# Fitting an antibody to the helices and strands of a VOC family protein

A glutamate juts from a helix on the target, a VOC family protein from Micrococcales, placing a negative charge beside a tryptophan and a leucine. In the starting antibody Fv, the heavy-chain loops gathered around this helix, while the light-chain loops lay across neighboring strands.

Target sequence: MRLGMITLDTLDPAPVAAWWAELLGGALNDVGGTGEFLVLSGAIPGINLGFAKVPDPTPGKNLIHLDFDLEAGEEREALLNSVRAAGAEHQAHHEFPGIQWDVFTDPFGTVFCIGDAHD

Starting Fv: VH: QVQLVQSGAEVKKPGASVKVSCKASGYTFTFLQIHWVRQAPGQGLEWMGRISLRFGITKYAPRLQDRVTMTRDTSTSTVYMELSSLRSEDTAVYYCARWWDLDGKDYWGQGTTVTVSS VL: DVVMTQSPLSLPVTLGQPASISCKSSQSLVDGFGFTFLHWFQQRPGQSPRRLIYKVSNRDSGVPDRFSGSGSGTDFTLKISRVEAEDVGVYYCMQLLDGHYTFGQGTRLEIK

Here is the predicted structure of the unmutated complex.
Amino acid sequence: MRLGMITLDTLDPAPVAAWWAELLGGALNDVGGTGEFLVLSGAIPGINLGFAKVPDPTPGKNLIHLDFDLEAGEEREALLNSVRAAGAEHQAHHEFPGIQWDVFTDPFGTVFCIGDAHD
Amino acid sequence: QVQLVQSGAEVKKPGASVKVSCKASGYTFTFLQIHWVRQAPGQGLEWMGRISLRFGITKYAPRLQDRVTMTRDTSTSTVYMELSSLRSEDTAVYYCARWWDLDGKDYWGQGTTVTVSS
Amino acid sequence: DVVMTQSPLSLPVTLGQPASISCKSSQSLVDGFGFTFLHWFQQRPGQSPRRLIYKVSNRDSGVPDRFSGSGSGTDFTLKISRVEAEDVGVYYCMQLLDGHYTFGQGTRLEIK
Repeated sequence: MRLGMITLDTLDPAPVAAWWAELLGGALNDVGGTGEFLVLSGAIPGINLGFAKVPDPTPGKNLIHLDFDLEAGEEREALLNSVRAAGAEHQAHHEFPGIQWDVFTDPFGTVFCIGDAHD
Repeated sequence: QVQLVQSGAEVKKPGASVKVSCKASGYTFTFLQIHWVRQAPGQGLEWMGRISLRFGITKYAPRLQDRVTMTRDTSTSTVYMELSSLRSEDTAVYYCARWWDLDGKDYWGQGTTVTVSS
Repeated sequence: DVVMTQSPLSLPVTLGQPASISCKSSQSLVDGFGFTFLHWFQQRPGQSPRRLIYKVSNRDSGVPDRFSGSGSGTDFTLKISRVEAEDVGVYYCMQLLDGHYTFGQGTRLEIK
């Protein structure tokens, strides 16, 4: 087996998928043409990001956490400011020697992190 | 109805820079990435890069990465493409465009002619 | 990067007859979920380009049903069932793989 997709549950896939597609790049597909299951391809190497319509998304902090790192050449403060301006809420900054990350909640309630570039 | 309106034609000397604007207007801003595509006289289309209006995040074609800069102004819904160290080979029509995978629609600016001559 | 090769580069067609344009990629365009991001564009003389077909076979809004796309993997085809005078122009395939877009060289369609 290999991991093919991580799926976010939501009341409304279209705006959630659009926000993430604009942040990460890639292309969206509407599986079945109903708007109930959208798949973002080419944004995360080797893995798709799914957005599934459900009547009762789990409330509170997500049990599984997506951790993104900056790409080489991206300016950290500029990106974090753009993410805030796009409606994400900054929750925390964490730092150890040689490693840092910032915790955000997207406008729809999903928690994720942005760390430093490694290469 | 989304419209993309570009700035006017430019004439530049080699070694200069050019900055082309593209103003997006319309009532639907669910997804807005602006691509820049250029076309030299008698030649095909060349993708230069893209910018997100919402995030300001850019992706550039590797051949142009060192000379192209894309920026945006969210308050005016305008994106900018700046190409530096111009050469005669940069003479082209420069288009901004938006396409989206979910709504079956695309939008193109009218094109901006940039002429680089000594 | 991915190289997109179109054939023919010049396509004279008799009005009302079918036309077929081939596009071949240097590597598979199928992603890990089985989707293919191959698009077709039309540029009429003196106009901005417009998208005709997205993701191999889906027509954009307002595109006549005489246009169709097909293919898989590395080999793709744009077909026009009956060429009309307004179809004169240059046709480009374009791919998205790994966040980069690449156009084919273009196919110039002309009426004989």

Residues are numbered sequentially along each chain, not by an antibody numbering scheme. All structures and effects on binding here are a prediction model's estimates, not measurements.

## CDR-H2 and the Glu22 helix

The first variant combined heavy-chain Ser52Val, Arg54Tyr and Phe55Thr. Ser52 had hydrogen-bonded to target Glu22, Arg54 had formed a salt bridge with it, and Phe55 had rested in a patch including target Trp19, Leu23 and Ala86. In predicted binding, the variant was far inferior to the starting design. It could not be placed reliably on the target, perhaps because polar and hydrophobic contacts were disturbed together.

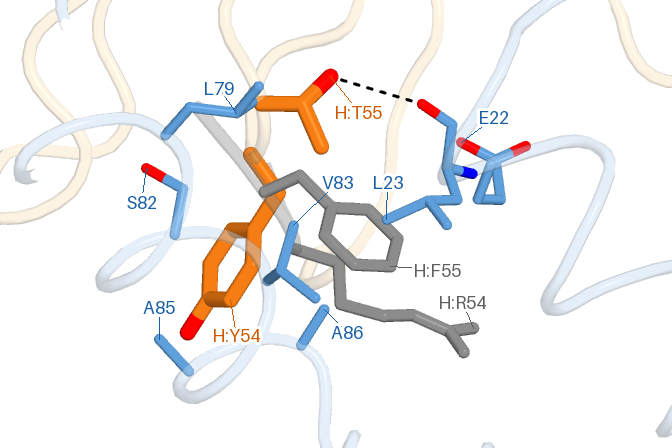
Heavy-chain Phe55Thr and Arg54Tyr near target Glu22, Leu23 and Ala86, with old side chains gray, new ones orange and target residues blue. Throughout, dashed lines are the polar contacts of just the one model drawn; the text counts only contacts that most of the models share.

Next came heavy-chain Arg54Ala, Asp101Trp and Leu102Arg. Arg54 had paired with target Glu22, Asp101 had grazed target Ala27 and Leu28, and Leu102 had leaned on target Leu28 and Leu38. Modelled binding was greatly diminished, so the starting design stayed. No dependable structure emerged to show which change mattered.

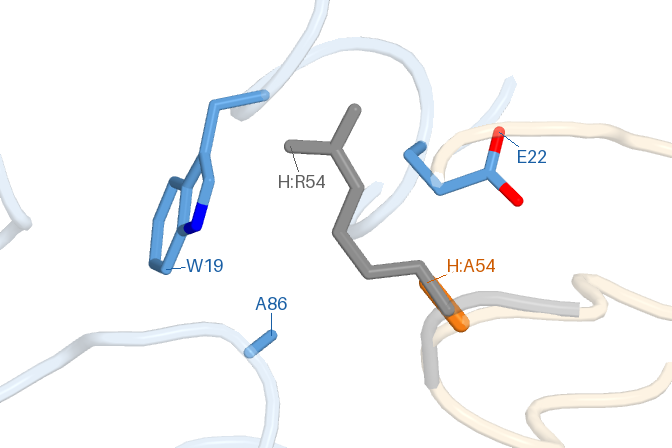
Heavy-chain Arg54Ala beside target Trp19, Glu22 and Ala86.

## The helical patch and the strands under CDR-L1

Another variant joined heavy-chain Phe55Met, in the helical patch, to light-chain Gly32Asn and Phe33Gln. Gly32 had only brushed target Asn48, while Phe33 had covered target Met5, Val39 and Asn48. The computed verdict was stabilizing for binding, and this became the current lead.

Met55 kept much of the patch, Asn32 hydrogen-bonded to the backbone of target Gly46, and Gln33 bonded to target Asn48 while still touching Met5. Amides can both donate and accept hydrogen bonds, which may suit this partly polar surface, though no change was tested alone.

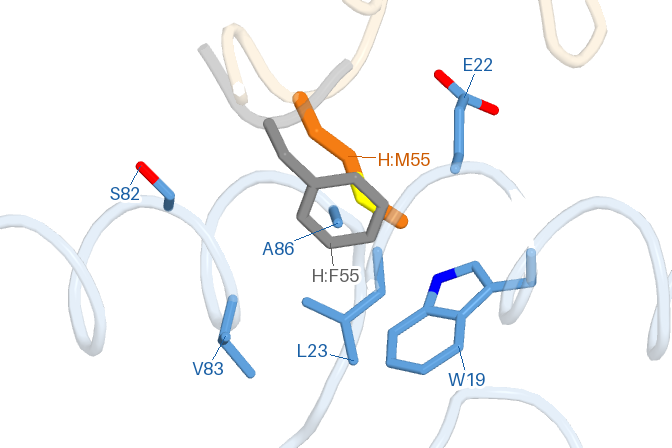
Heavy-chain Phe55Met among target Trp19, Glu22, Leu23 and Ala86.

Heavy-chain Ile57Val and Thr58Ala were then added with light-chain Phe37Asn. Ile57 had touched target Leu23, Thr58 had no lasting contact, and Phe37 had lain against target Ala27, Asn29 and Ser41. Once these were introduced, the antibody became a tighter predicted binder, and all were carried forward.

Asn37 hydrogen-bonded to target Ser41, Val57 only skimmed the surface, and Ala58 stayed clear. Gaining a polar partner for the serine's hydroxyl is one plausible contribution.

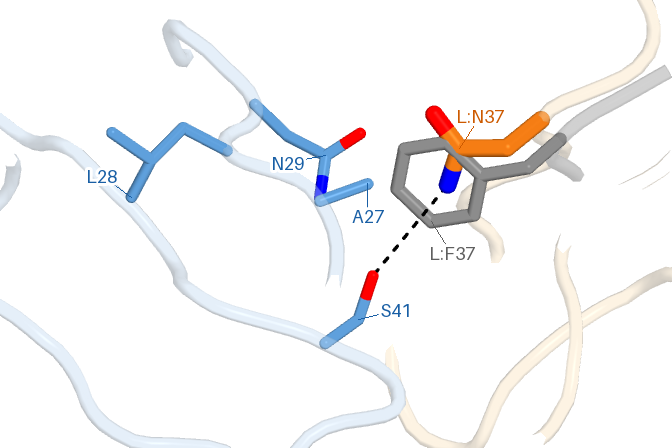
Light-chain Phe37Asn beside target Ala27, Asn29 and Ser41.

Heavy-chain Phe31Asn and Asp101Tyr came with light-chain Leu96His. Phe31 had contacted target Ala18 and Glu22, Asp101 by now bonded to the backbone of target Leu28, and Leu96 sat on target Gly26 and Ala27. With these applied, predicted binding was reduced, and the lead stood.

His96 gained a hydrogen bond to the backbone of target Gly42, but Tyr101 lost the aspartate's bond and Asn31 scarcely reached the helix. The losses may have outweighed the gains.

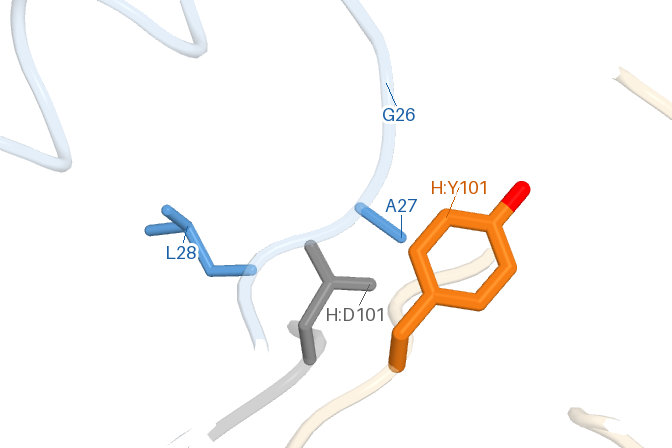
Heavy-chain Asp101Tyr near target Gly26, Ala27 and Leu28.

Heavy-chain Arg54Thr, on its own, replaced the salt-bridge partner of target Glu22. In modelled binding it was on par with the current lead, and it was not kept. Thr54 hydrogen-bonded to the same glutamate, suggesting that a positive charge was optional here.

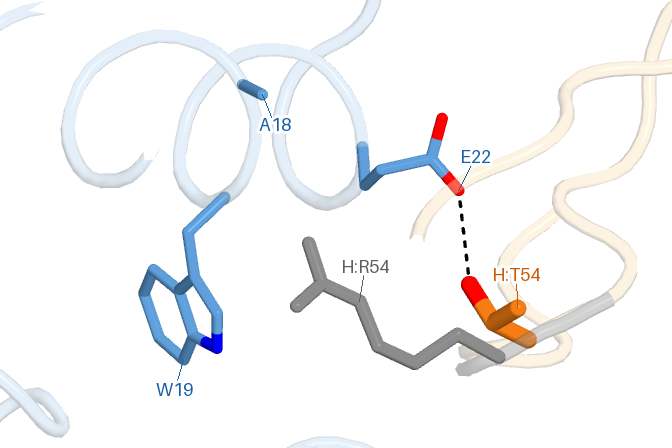
Heavy-chain Arg54Thr beside target Ala18, Trp19 and Glu22.

Heavy-chain Phe31Met and Met55Lys were examined with light-chain Gln33Phe. Phe31 had touched target Ala18 and Glu22, Met55 had occupied the helical patch, and Gln33 had bonded to target Asn48 and the Gly4 backbone. Predicted binding fell sharply, and the variant was dropped.

Its position on the target was uncertain. Putting a charge in a largely hydrophobic patch and removing the glutamine's hydrogen bonds could both have been costly.

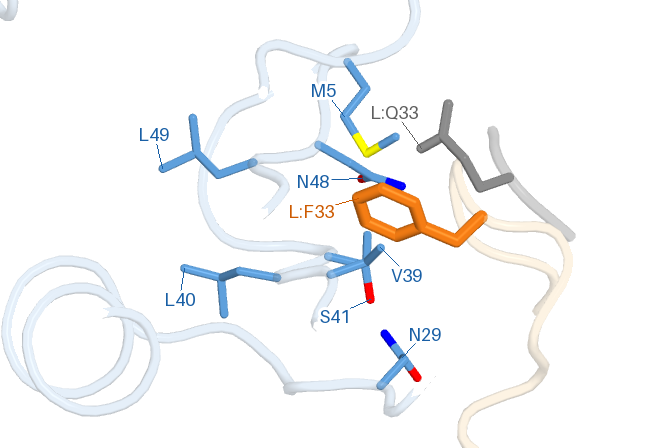
Light-chain Gln33Phe, overlaid on the earlier design's pose, near target Met5, Val39 and Asn48.

## The CDR3 loops and the surface around Leu28

The next variant carried heavy-chain Asp101Tyr with light-chain Asn32Tyr and Phe35Tyr. Asp101 had bonded to target Leu28, Asn32 had bonded to target Arg2 and Gly46, and Phe35 had covered target Asn29, Val31 and Val39. The computed verdict was destabilizing for binding, leaving the lead unchanged.

The tyrosines all found surface to rest on, but the hydrogen bonds from positions 101 and 32 vanished. Aromatic bulk was apparently a poor substitute.

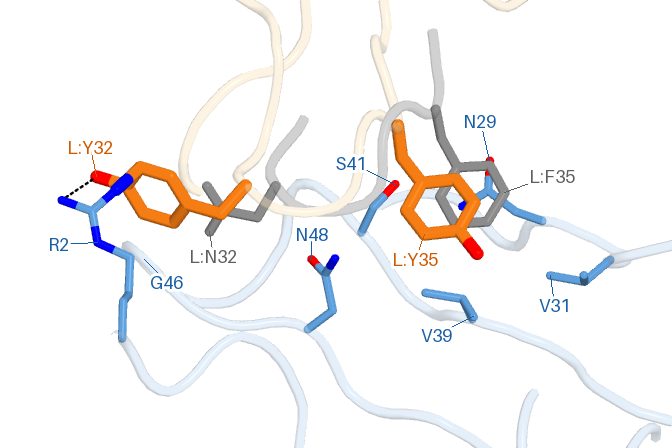
Light-chain Phe35Tyr and Asn32Tyr near target Arg2, Asn29, Val39 and Gly46.

Heavy-chain Trp100Asp exchanged a large ring, which had lain against target Ala18 and Leu28, for a small acid. Once it was introduced, the antibody was predicted to bind more tightly and became the current lead.

Asp100 made no persistent contact, and neighboring Asp101 lost its hold on target Ala27 and Leu28. Meanwhile, light-chain Asn32, Leu96 and Asp98 gained contacts with target Gly4, Gly42 and Pro45, respectively. Removing the ring may have let the light chain settle closer, but the local contacts do not explain the gain.

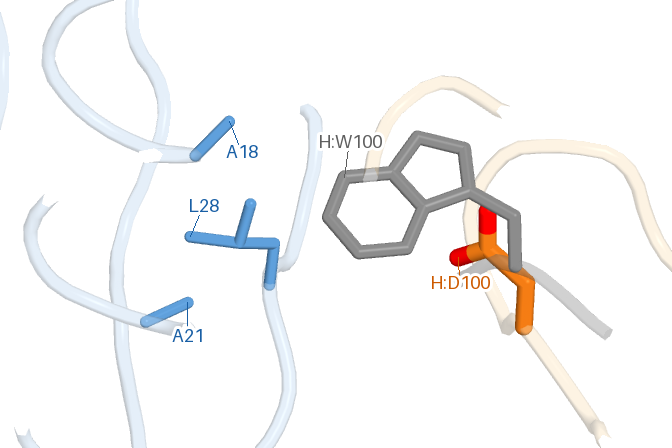
Heavy-chain Trp100Asp near target Ala18, Ala21 and Leu28.

Light-chain Phe35Leu, Leu96Val and Gly99Tyr followed. Phe35 had covered target Asn29, Val31 and Val39, Leu96 had spanned target Gly26, Ala27 and Gly42, and Gly99 had shared a backbone hydrogen bond with that same Gly42. With these applied, expected binding was greatly reduced, and none was kept.

Tyr99 preserved the backbone bond, but Leu35 lost target Val31 and Val96 had no stable contact. The smaller side chains probably lacked the necessary reach.

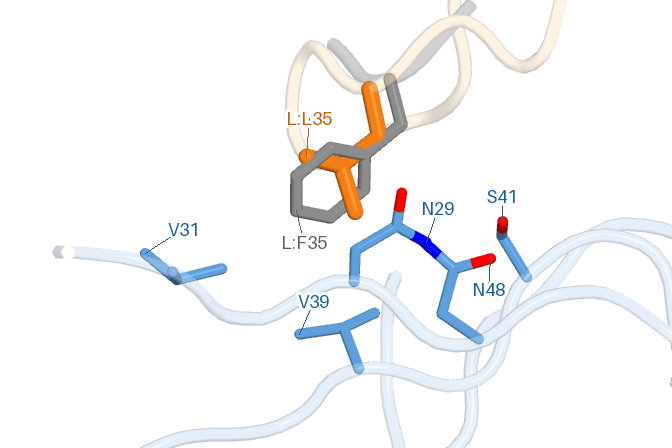
Light-chain Phe35Leu beside target Asn29, Val31 and Val39.

## CDR-H1 and CDR-H2 along the helix

Heavy-chain Gln33Leu altered a residue that had hydrogen-bonded to the backbone of target Gly26. In predicted binding, this made the antibody inferior to the current lead, so glutamine stayed. Leu33 rested against target Glu22 instead. Its side chain cannot form hydrogen bonds, which likely made it a poorer partner for the loop's backbone.

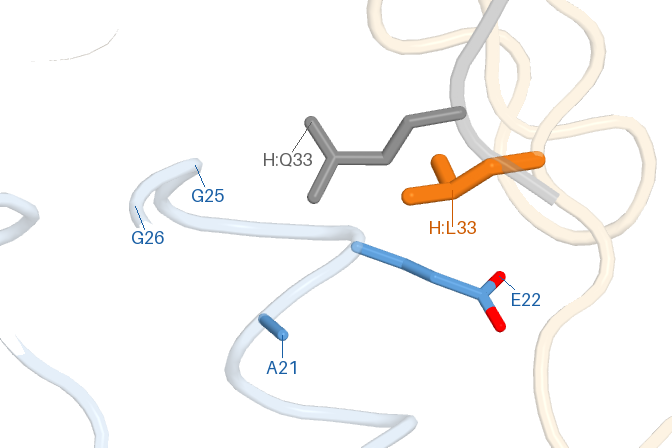
Heavy-chain Gln33Leu near target Ala21, Glu22 and Gly26.

Heavy-chain Arg54Ile, Met55Ile and Val57Ile were examined together. Arg54 had paired with target Glu22, Met55 had filled the helical patch, and Val57 now touched target Leu23 and Leu79. Modelled binding was severely diminished, and the lead held.

Ile54 hardly met target Glu22, Ile55 lost target Trp19, and Ile57 lost target Leu23. Isoleucine branches close to the backbone, so a cluster of them may have fitted this surface poorly.

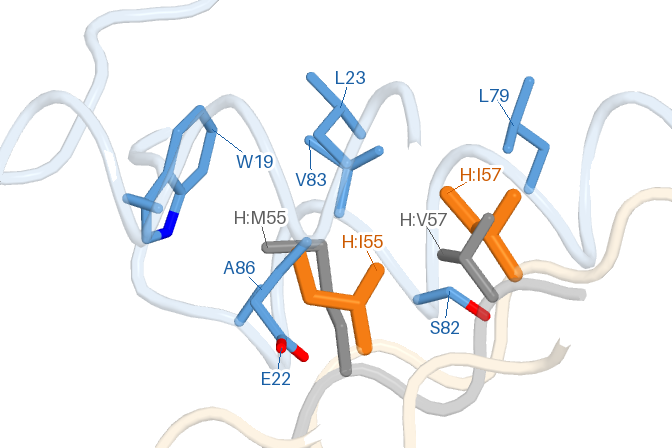
Heavy-chain Met55Ile and Val57Ile among target Trp19, Leu23, Leu79 and Ala86.

Heavy-chain Arg54Thr was then tried on the Asp100-containing lead, where the arginine still formed its salt bridge with target Glu22. The computed verdict was neutral for binding, and arginine remained. This time Thr54 only grazed the glutamate, further suggesting that the bridge added little, as is common when water competes for charged groups.

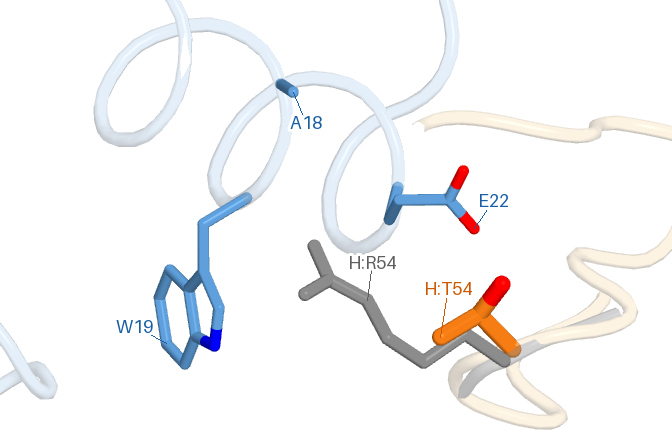
Heavy-chain Arg54Thr near target Trp19 and Glu22.

Heavy-chain Phe31Asn, now alone, replaced a ring touching target Ala18, Ala21, Glu22 and Leu28. Once it was introduced, the antibody was neither a tighter nor a weaker predicted binder, and the change was not adopted.

Asn31 touched only target Glu22, while heavy-chain Gln33 gained a bond to the backbone of target Ala21. Perhaps that compensated, or perhaps the ring contributed less than its footprint suggested.

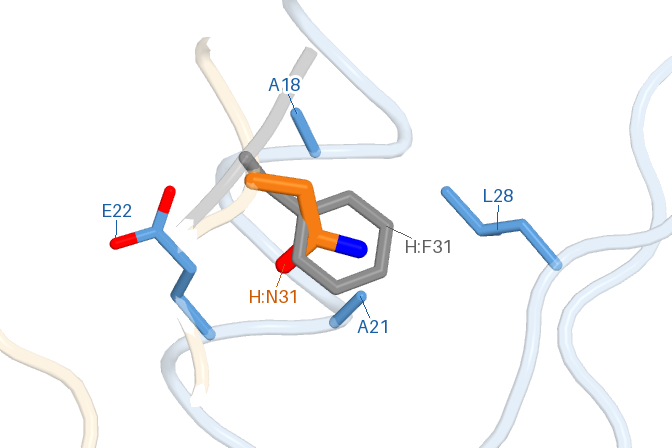
Heavy-chain Phe31Asn beside target Ala18, Ala21, Glu22 and Leu28.

## Hydrophobic contacts on both chains

Heavy-chain Met55Phe and Val57Ile restored starting residues, alongside heavy-chain Leu102Val. Met55 and Val57 had shared target Leu23 and its surroundings, while Leu102 had run along target Leu28, Asn29 and Asp30. With these applied, predicted binding was much reduced, and the variant was set aside.

Phe55 contacted the patch broadly, but Ile57 lost target Leu23 and Val102 kept only target Leu28. Shortening position 102 may have hurt, although its effect was not isolated.

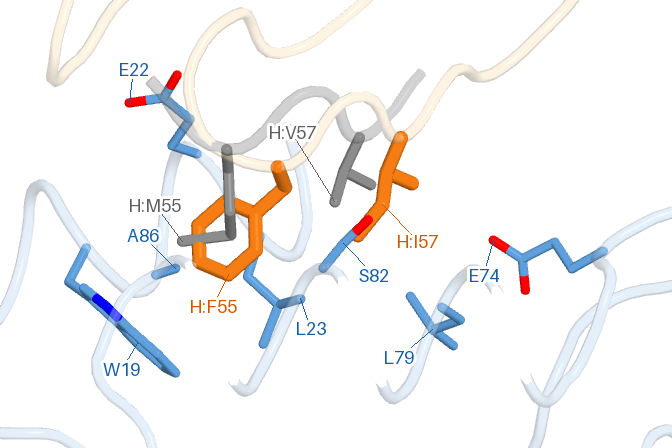
Heavy-chain Met55Phe and Val57Ile near target Trp19, Leu23, Leu79 and Ser82.

Light-chain Leu96Thr changed only the residue spanning target Gly26, Ala27 and Gly42. In modelled binding, the result was far inferior to the current lead, so leucine stayed.

Thr96 merely brushed target Gly42, and light-chain Asn37 lost its bond to target Ser41. Glycine and alanine offer little side chain to meet, so the antibody probably had to supply the reach, which neither threonine nor the earlier valine did.

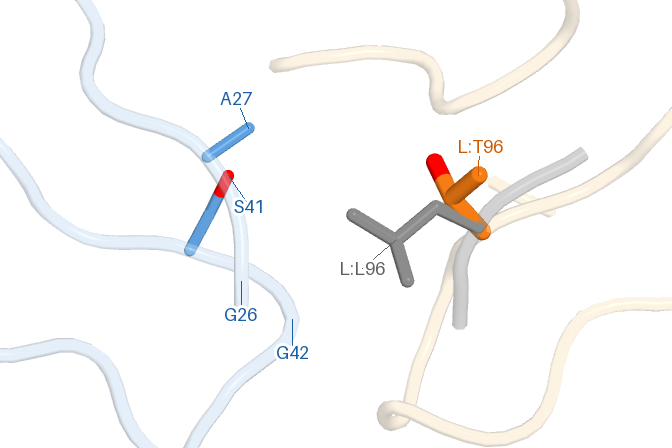
Light-chain Leu96Thr among target Gly26, Ala27, Ser41 and Gly42.

## The whole interface

The best design was the lead that emerged with heavy-chain Trp100Asp. It also carried heavy-chain Phe55Met, Ile57Val and Thr58Ala, and light-chain Gly32Asn, Phe33Gln and Phe37Asn. Its predicted binding was far better than that of the starting design, with moderate confidence in the modelled interface.

Final Fv: VH: QVQLVQSGAEVKKPGASVKVSCKASGYTFTFLQIHWVRQAPGQGLEWMGRISLRMGVAKYAPRLQDRVTMTRDTSTSTVYMELSSLRSEDTAVYYCARWDDLDGKDYWGQGTTVTVSS VL: DVVMTQSPLSLPVTLGQPASISCKSSQSLVDNQGFTNLHWFQQRPGQSPRRLIYKVSNRDSGVPDRFSGSGSGTDFTLKISRVEAEDVGVYYCMQLLDGHYTFGQGTRLEIK

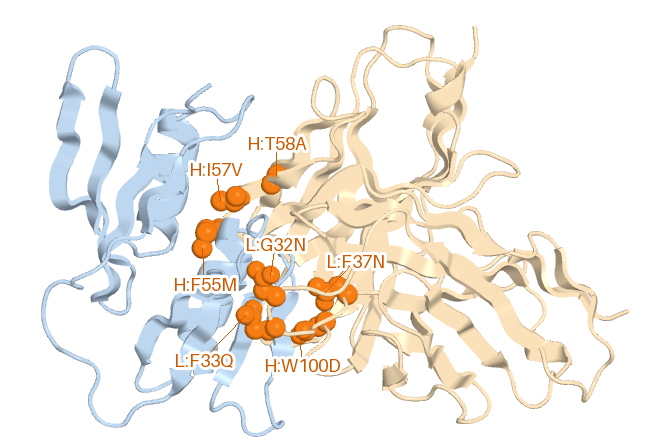
The final complex, with the target pale blue, the antibody pale orange and side chains that differ from the start as orange spheres.

The clearest preferences came from single changes. The predictions favored leucine at light-chain 96 against target Gly26, Ala27 and Gly42, a hydrogen-bonding glutamine at heavy-chain 33 for the target Gly26 backbone, and aspartate over bulky tryptophan at heavy-chain 100. Around target Glu22, heavy-chain 54 tolerated threonine and heavy-chain 31 tolerated asparagine.

Grouped changes gave more tentative advice. The predictions favored amides at light-chain 32, 33 and 37, facing target Gly46, Asn48 and Ser41. They also favored flexible methionine at heavy-chain 55 and compact valine at 57 on the helical patch, with heavy-chain Leu102 and light-chain Phe35 on the strands. They disfavored combinations that put lysine in the patch, crowded CDR-H2 with isoleucines, traded hydrogen bonds for aromatic bulk or shortened the hydrophobic side chains at heavy-chain 102 and light-chain 35 and 96.